The target is the CcgAII protein from Alcanivoracaceae.

Target sequence: MSDSIHATVPETIAANVQHLANSAQHGCGCSYEIYQDTFSQRVDALLATTEDSTAKAAILNVAREFDYVTRAELSAMREDWMDDGACRHGLDPDCCPLGCGDL

Starting minibinder: SLMKETKNILKYAFDKYKKGEVDDFALERVIAVIRKIDIALASDLITDKERRFFERSKKHLMFVKKFFKSYLAQQKANQ

A model of the two together, with the target as the first chain:
Amino acid sequence: MSDSIHATVPETIAANVQHLANSAQHGCGCSYEIYQDTFSQRVDALLATTEDSTAKAAILNVAREFDYVTRAELSAMREDWMDDGACRHGLDPDCCPLGCGDL
Amino acid sequence: SLMKETKNILKYAFDKYKKGEVDDFALERVIAVIRKIDIALASDLITDKERRFFERSKKHLMFVKKFFKSYLAQQKANQ
């Protein structure tokens, strides 16, 4: 009982999460909220396909360094922003690049 | 005012990205406004509403800064 069984998948976890962050960053058009929403959705998909609880914990630890938020956290943040007069992207509507100040 | 300057730098930065005109000057302007916001956030001289505005705005500007740095690094690698 002296040997530990280790999967090799955890050694690529940081690279996989970094790739998801880079991919989301390229698609976000400088919008932080779009980046965070996209990245977090992709992390959720990765977690859903990961069986090993140790690997899941490692994914989450790294993902938080790239601003991962849960669906509930993002929803709460949007409510706080809109209560404070910001658009759903967390910006003043007249400076939102997605046109939230337009009709 | 710094709130107006912050809104203007965000609009400026988004425009530079849309036009493909990100350069070192644009990055330096973003960094300069972030520094001013940090000074304001460290003080007792702003209202709670102003503090929330600056905290949100700083998060967006820090992301823009990261994006501009990555953009410029890629641009230089392609030269």

All structures and binding outcomes here are computed predictions, not measurements.

The binder's F14 rests against target C30, L91 and P97, and its R52 forms a salt bridge with target D84. If you try F14W+R52K, what do you anticipate? A decline in predicted binding relative to the parent, the best design so far. No reliable bound arrangement emerges, so either the bulkier ring or the altered positive group could be responsible.

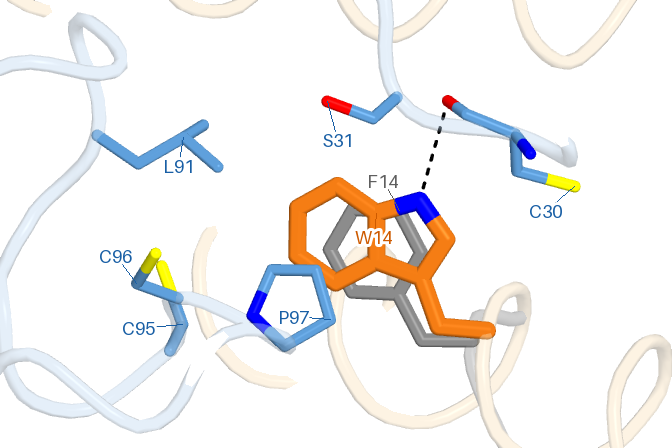
F14W beside target C30, L91 and P97, with the old side chain gray, the new one orange and target residues blue. These views use one predicted model apiece and draw its polar contacts as dashes; the text counts only contacts that most of the models share.

Binder K7 pairs with the charge of target D92, while binder K18 grazes target P97. Would K7L+K18Q bind better or worse than the parent? Neither; the prediction is about the same. Leucine still touches D92 without the salt bridge, suggesting that this charge pair is dispensable.

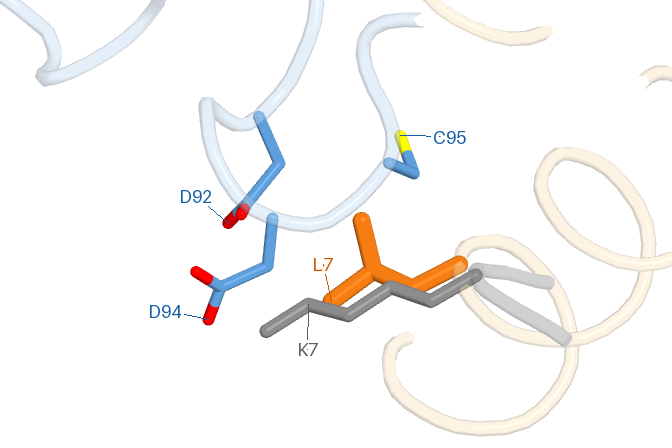
K7L near target D92, D94 and C95.

Binder R56 lies against target W81 and forms a salt bridge with D84. How would you characterise the effect of R56Q? Predicted binding is impaired. The variant cannot be placed reliably on the target, plausibly because the shorter, neutral glutamine cannot supply that bridge.

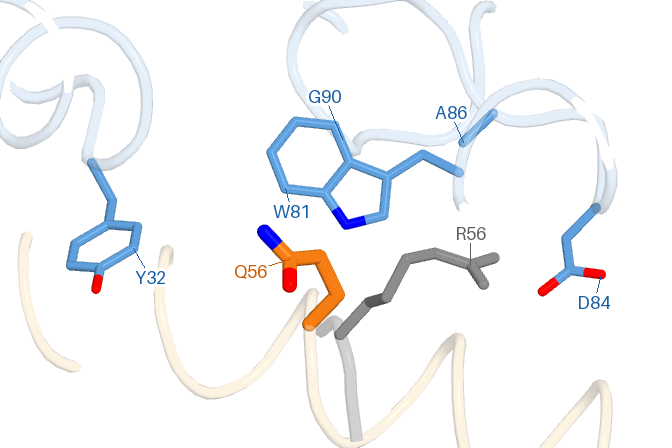
R56Q with target W81, D84 and G90.

Binder F63 nestles among target Q25, C28, C30, S31, Y32 and Y35. Does F63M strengthen binding? No, modelled binding stays about the same. Methionine keeps all those neighbours except S31, so a long, flexible hydrophobic chain can apparently stand in for the ring.

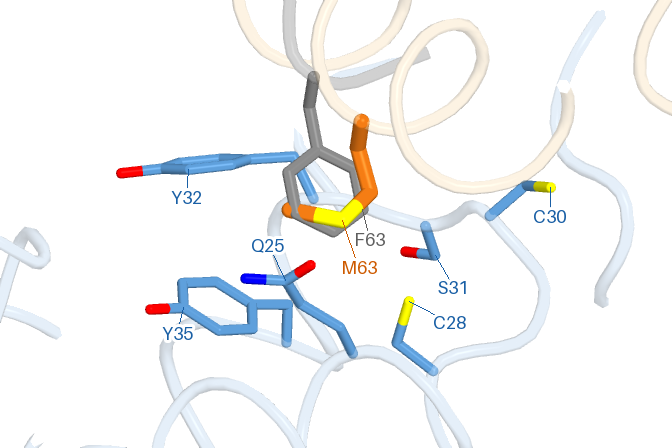
F63M among target Q25, C28, C30, Y32 and Y35.

Binder R35, on the second helix, makes no lasting contact with the target. Suppose R35K is present: is the binder poorer? No, it is predicted to be about as good. Lysine keeps the charge and likewise stays out of the interface.

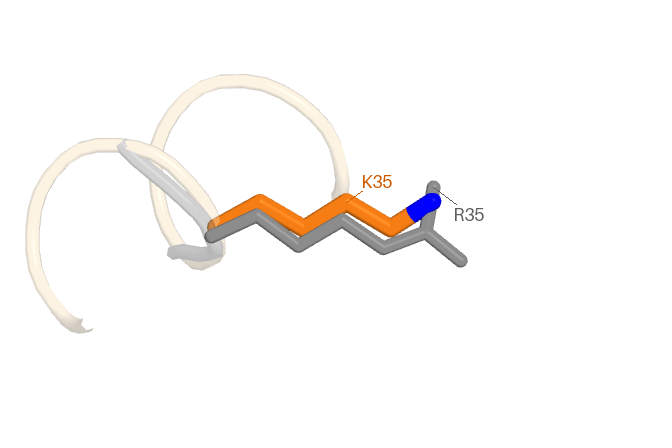
R35K, with no target residue close enough to draw.

Binder Q74, late in the third helix, also lacks a steady partner. Is Q74E favourable or unfavourable? Favourable for predicted binding, and this variant becomes the parent. The glutamate hydrogen-bonds to target H26, and binder S70 to target Q25. Binder V64 and F67 gain packing too, though K59 eases away from target Y32. The carboxylate, a good hydrogen-bond acceptor, may anchor this end of the helix.

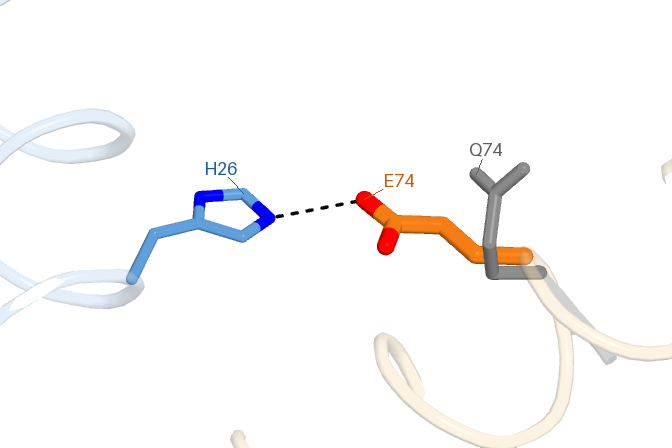
Q74E beside target H26.

Binder R56 now touches target W81 and A86, bridges to D84 and hydrogen-bonds to the G90 backbone; binder K59 only brushes target Y32. What would you expect from R56I+K59V? A decline in computed binding. Valine settles against Y32, but isoleucine hardly reaches W81 and G90. Losing arginine's polar contacts probably outweighs that gain, although the two mutations are not separated.

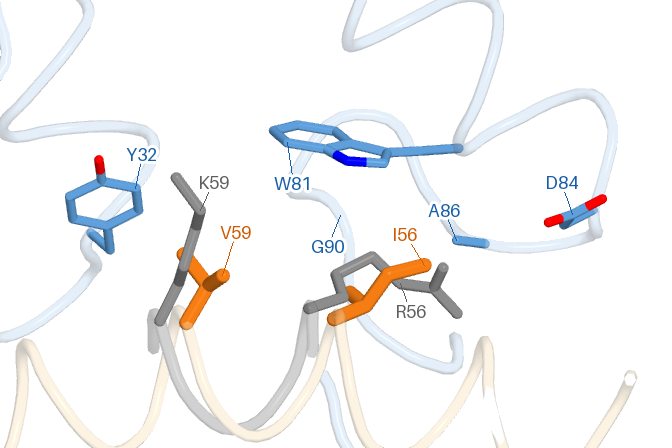
R56I+K59V with target Y32, W81 and D84.

R56K keeps a positive charge where arginine meets target D84, W81, A86 and G90. Would it bind better or worse? Worse than the parent, by prediction. Lysine retains only a glancing contact with W81, and binder E74 loses its bond to target H26. Charge alone seems insufficient without arginine's reach and flat, hydrogen-bonding tip.

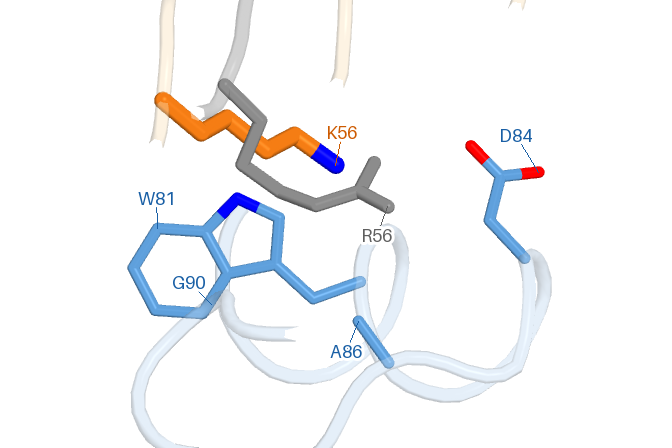
R56K near target W81, D84, A86 and G90.

Return to binder F63, in its pocket between target Q25 and Y35. How does F63L fare? Modelled binding is impaired. Leucine misses target S31 and Y35, and binder H60 lets go of target G90. Methionine, tolerated in the earlier parent, does reach Y35, so length may matter more here than aromaticity.

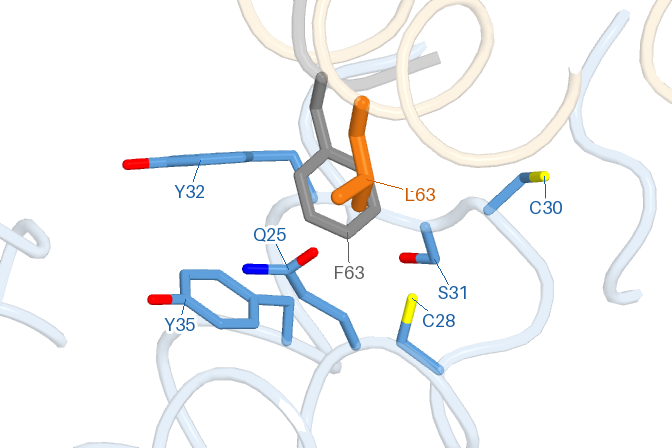
F63L among target Q25, C30, S31, Y32 and Y35.

Binder F14 covers target C30, L91 and P97, and binder V64 also touches C30. Does F14L+V64Q strengthen binding? No, predicted binding gets far weaker. With no dependable complex to inspect, we can only infer that shrinking one side chain and making the other polar undermines a shared hydrophobic patch.

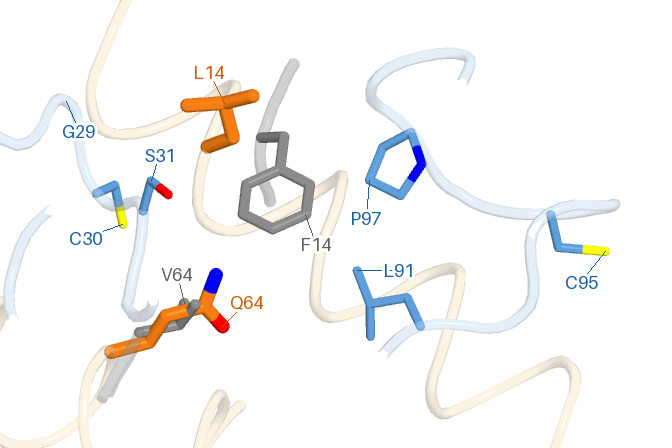
F14L+V64Q around target C30, L91 and P97.

Binder K11 leans on target D94 and C95, a helical turn from F14 and its hydrophobic patch. With K11S+F14S, is the binder poorer? Yes, far poorer in the prediction. The serines merely skim target C95 and P97, and binder L10 loses its packing as well. They are probably too small and polar to cover this surface.

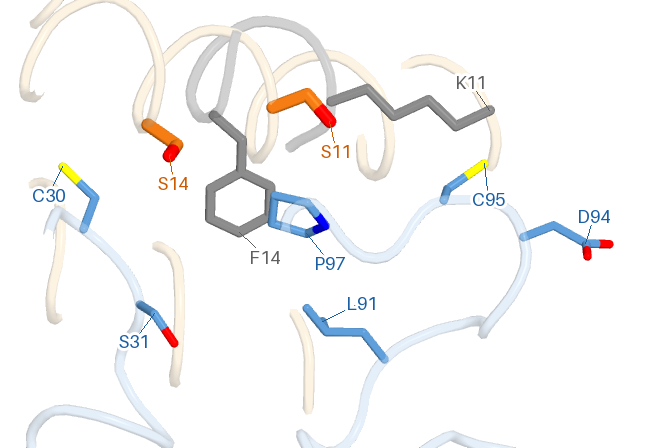
K11S+F14S with target C30, L91, D94, C95 and P97.

Binder S57 has no steady partner, whereas binder F67 touches target Q25, C28 and C30. Is S57N+F67V favourable or unfavourable? It is computed to be favourable, and both mutations join the parent. Asparagine grazes target L91, and valine keeps Q25 and C30. New salt bridges link binder K7 to target D94 and binder R56 to target D92. The binder may seat itself better, but neither mutation can be credited alone.

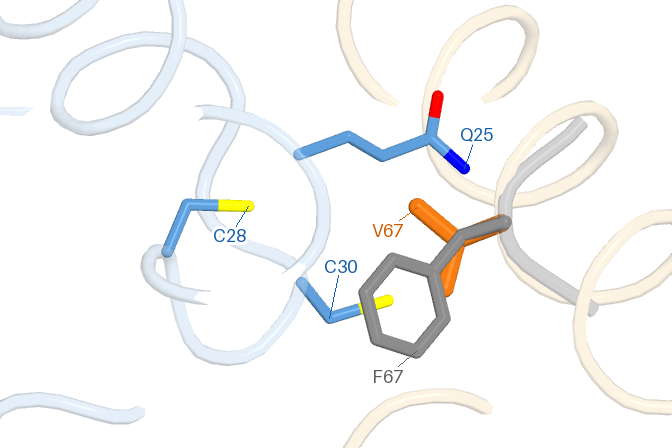
F67V beside target Q25, C28 and C30.

Binder F14 still sits on target C30, L91 and P97. What do you anticipate from F14L by itself? A decline in predicted binding. Leucine keeps C30 and P97 but misses L91, and both newly gained salt bridges disappear. Phenylalanine seems better sized to span this patch.

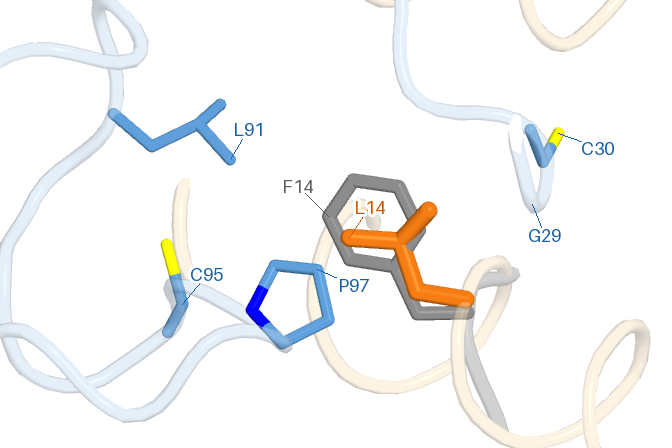
F14L against target C30, L91 and P97.

Binder H60 contacts target Y32, G90 and L91, with a hydrogen bond to the G90 backbone. Would H60F bind better or worse? Neither; it is modelled as about equal, and the parent keeps histidine. Phenylalanine retains the packing and adds target W81, perhaps offsetting the lost hydrogen bond.

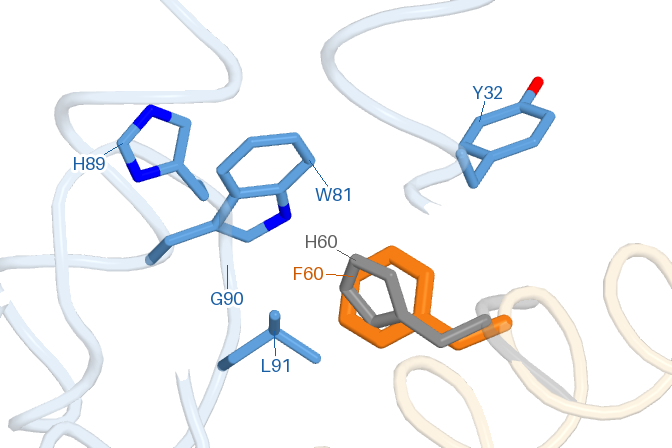
H60F among target Y32, W81, G90 and L91.

In this parent, binder F53 and V64 only brush target D92 and C30, respectively. How would you characterise F53Y+V64R? Computed binding is impaired. Tyrosine finds no steady partner, while arginine touches C30 and hydrogen-bonds to its backbone. However, binder L10 and F14 both lose target L91, so the new bond may come at the cost of hydrophobic packing.

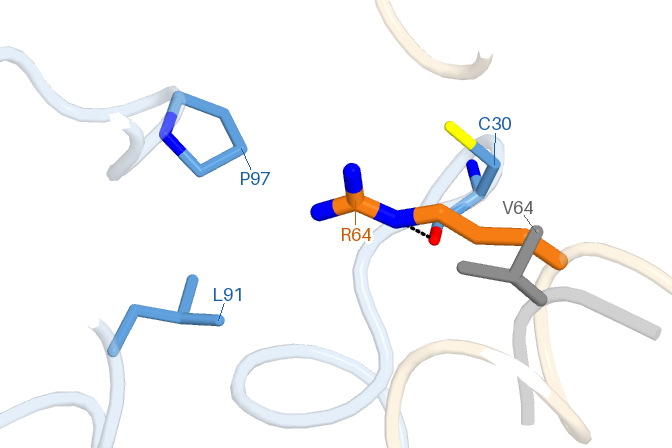
V64R near target C30, L91 and P97.

Binder K59 now rests against target Y32. Does K59P strengthen binding? Yes, according to the prediction, and this variant becomes the parent. Proline also lies against Y32, while a few contacts elsewhere are lost, so the contacts do not explain the gain. Proline can stack on aromatic rings, but it usually strains a helix, so generalise cautiously.

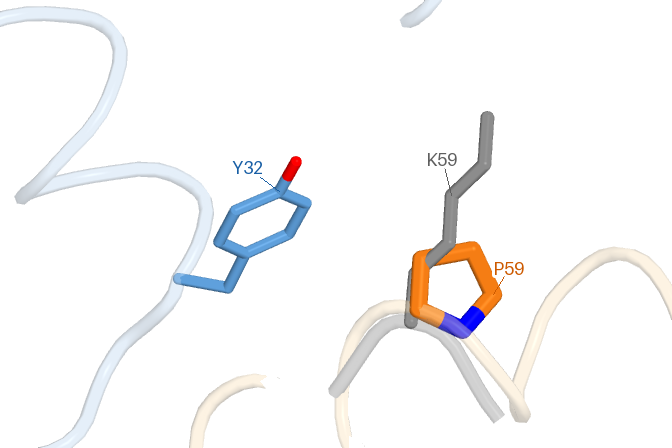
K59P beside target Y32.

Binder H60 now touches target Y32, W81, G90 and L91, still bonding to the G90 backbone. Suppose H60W is present: is the binder poorer? Yes, it is expected to be. Tryptophan gives up W81 and G90 for target S31, P97 and a bond to the H89 backbone. Since phenylalanine is tolerated in the previous parent, the double ring is probably too large for the same seat.

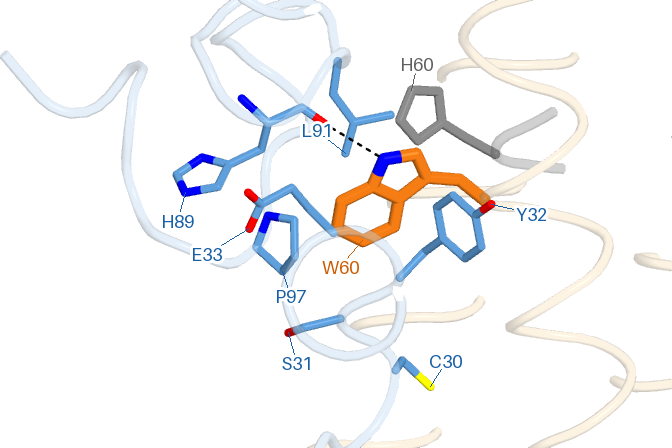
H60W among target S31, Y32, H89, L91 and P97.

Binder F68 makes only faint contact with target C30. Is F68N favourable or unfavourable? Strongly unfavourable for predicted binding. Asparagine touches C30 just as faintly, and binder L10 loses target L91, which hardly explains so large a drop. The phenylalanine may support the binder's own fold.

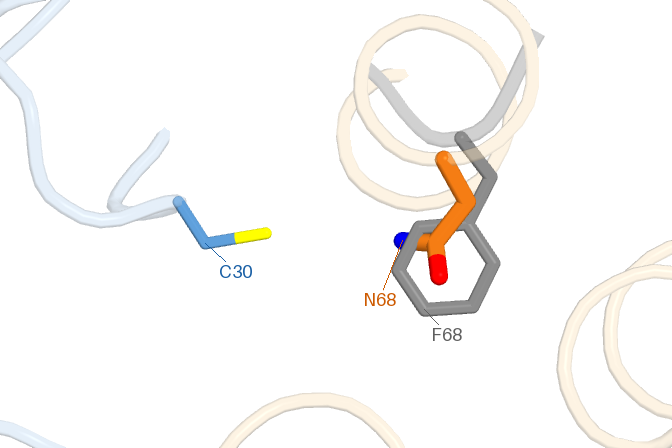
F68N near target C30.

The best design overall carries S57N+K59P+F67V+Q74E and is predicted to bind far better than the start, with a confidently modelled interface.

Final sequence: SLMKETKNILKYAFDKYKKGEVDDFALERVIAVIRKIDIALASDLITDKERRFFERNKPHLMFVKKVFKSYLAEQKANQ

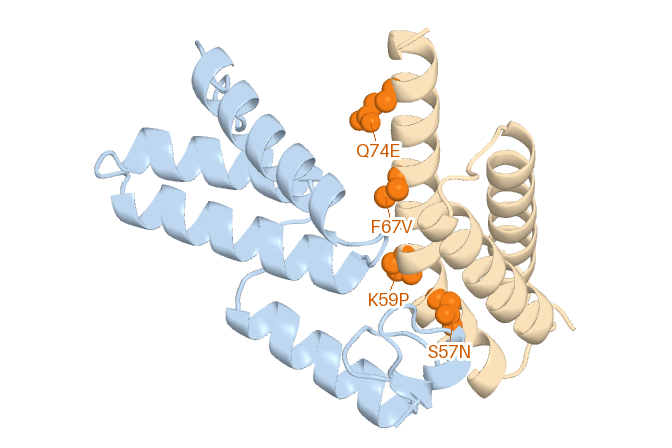
The final complex, with the target pale blue, the binder pale orange and side chains that differ from the start as orange spheres.

What, then, does this target want? On the binder's first helix, the predictions favour phenylalanine at 14, spanning target C30, L91 and P97, flanked by binder L10, K11 and Y17. On the third helix they favour arginine at 56 for target W81, D84 and G90, a single ring such as histidine or phenylalanine at 60, and phenylalanine or methionine at 63 to reach target Y35. They also favour glutamate at 74 facing target H26, proline at 59 against target Y32, and asparagine at 57 together with valine at 67.

The predictions argue against shrinking binder F14, replacing R56 even with lysine, and placing tryptophan at 60 or leucine at 63. Polar or charged residues at 64 look risky, though they appear only alongside other mutations. They also favour keeping binder F68, however little of the target it touches.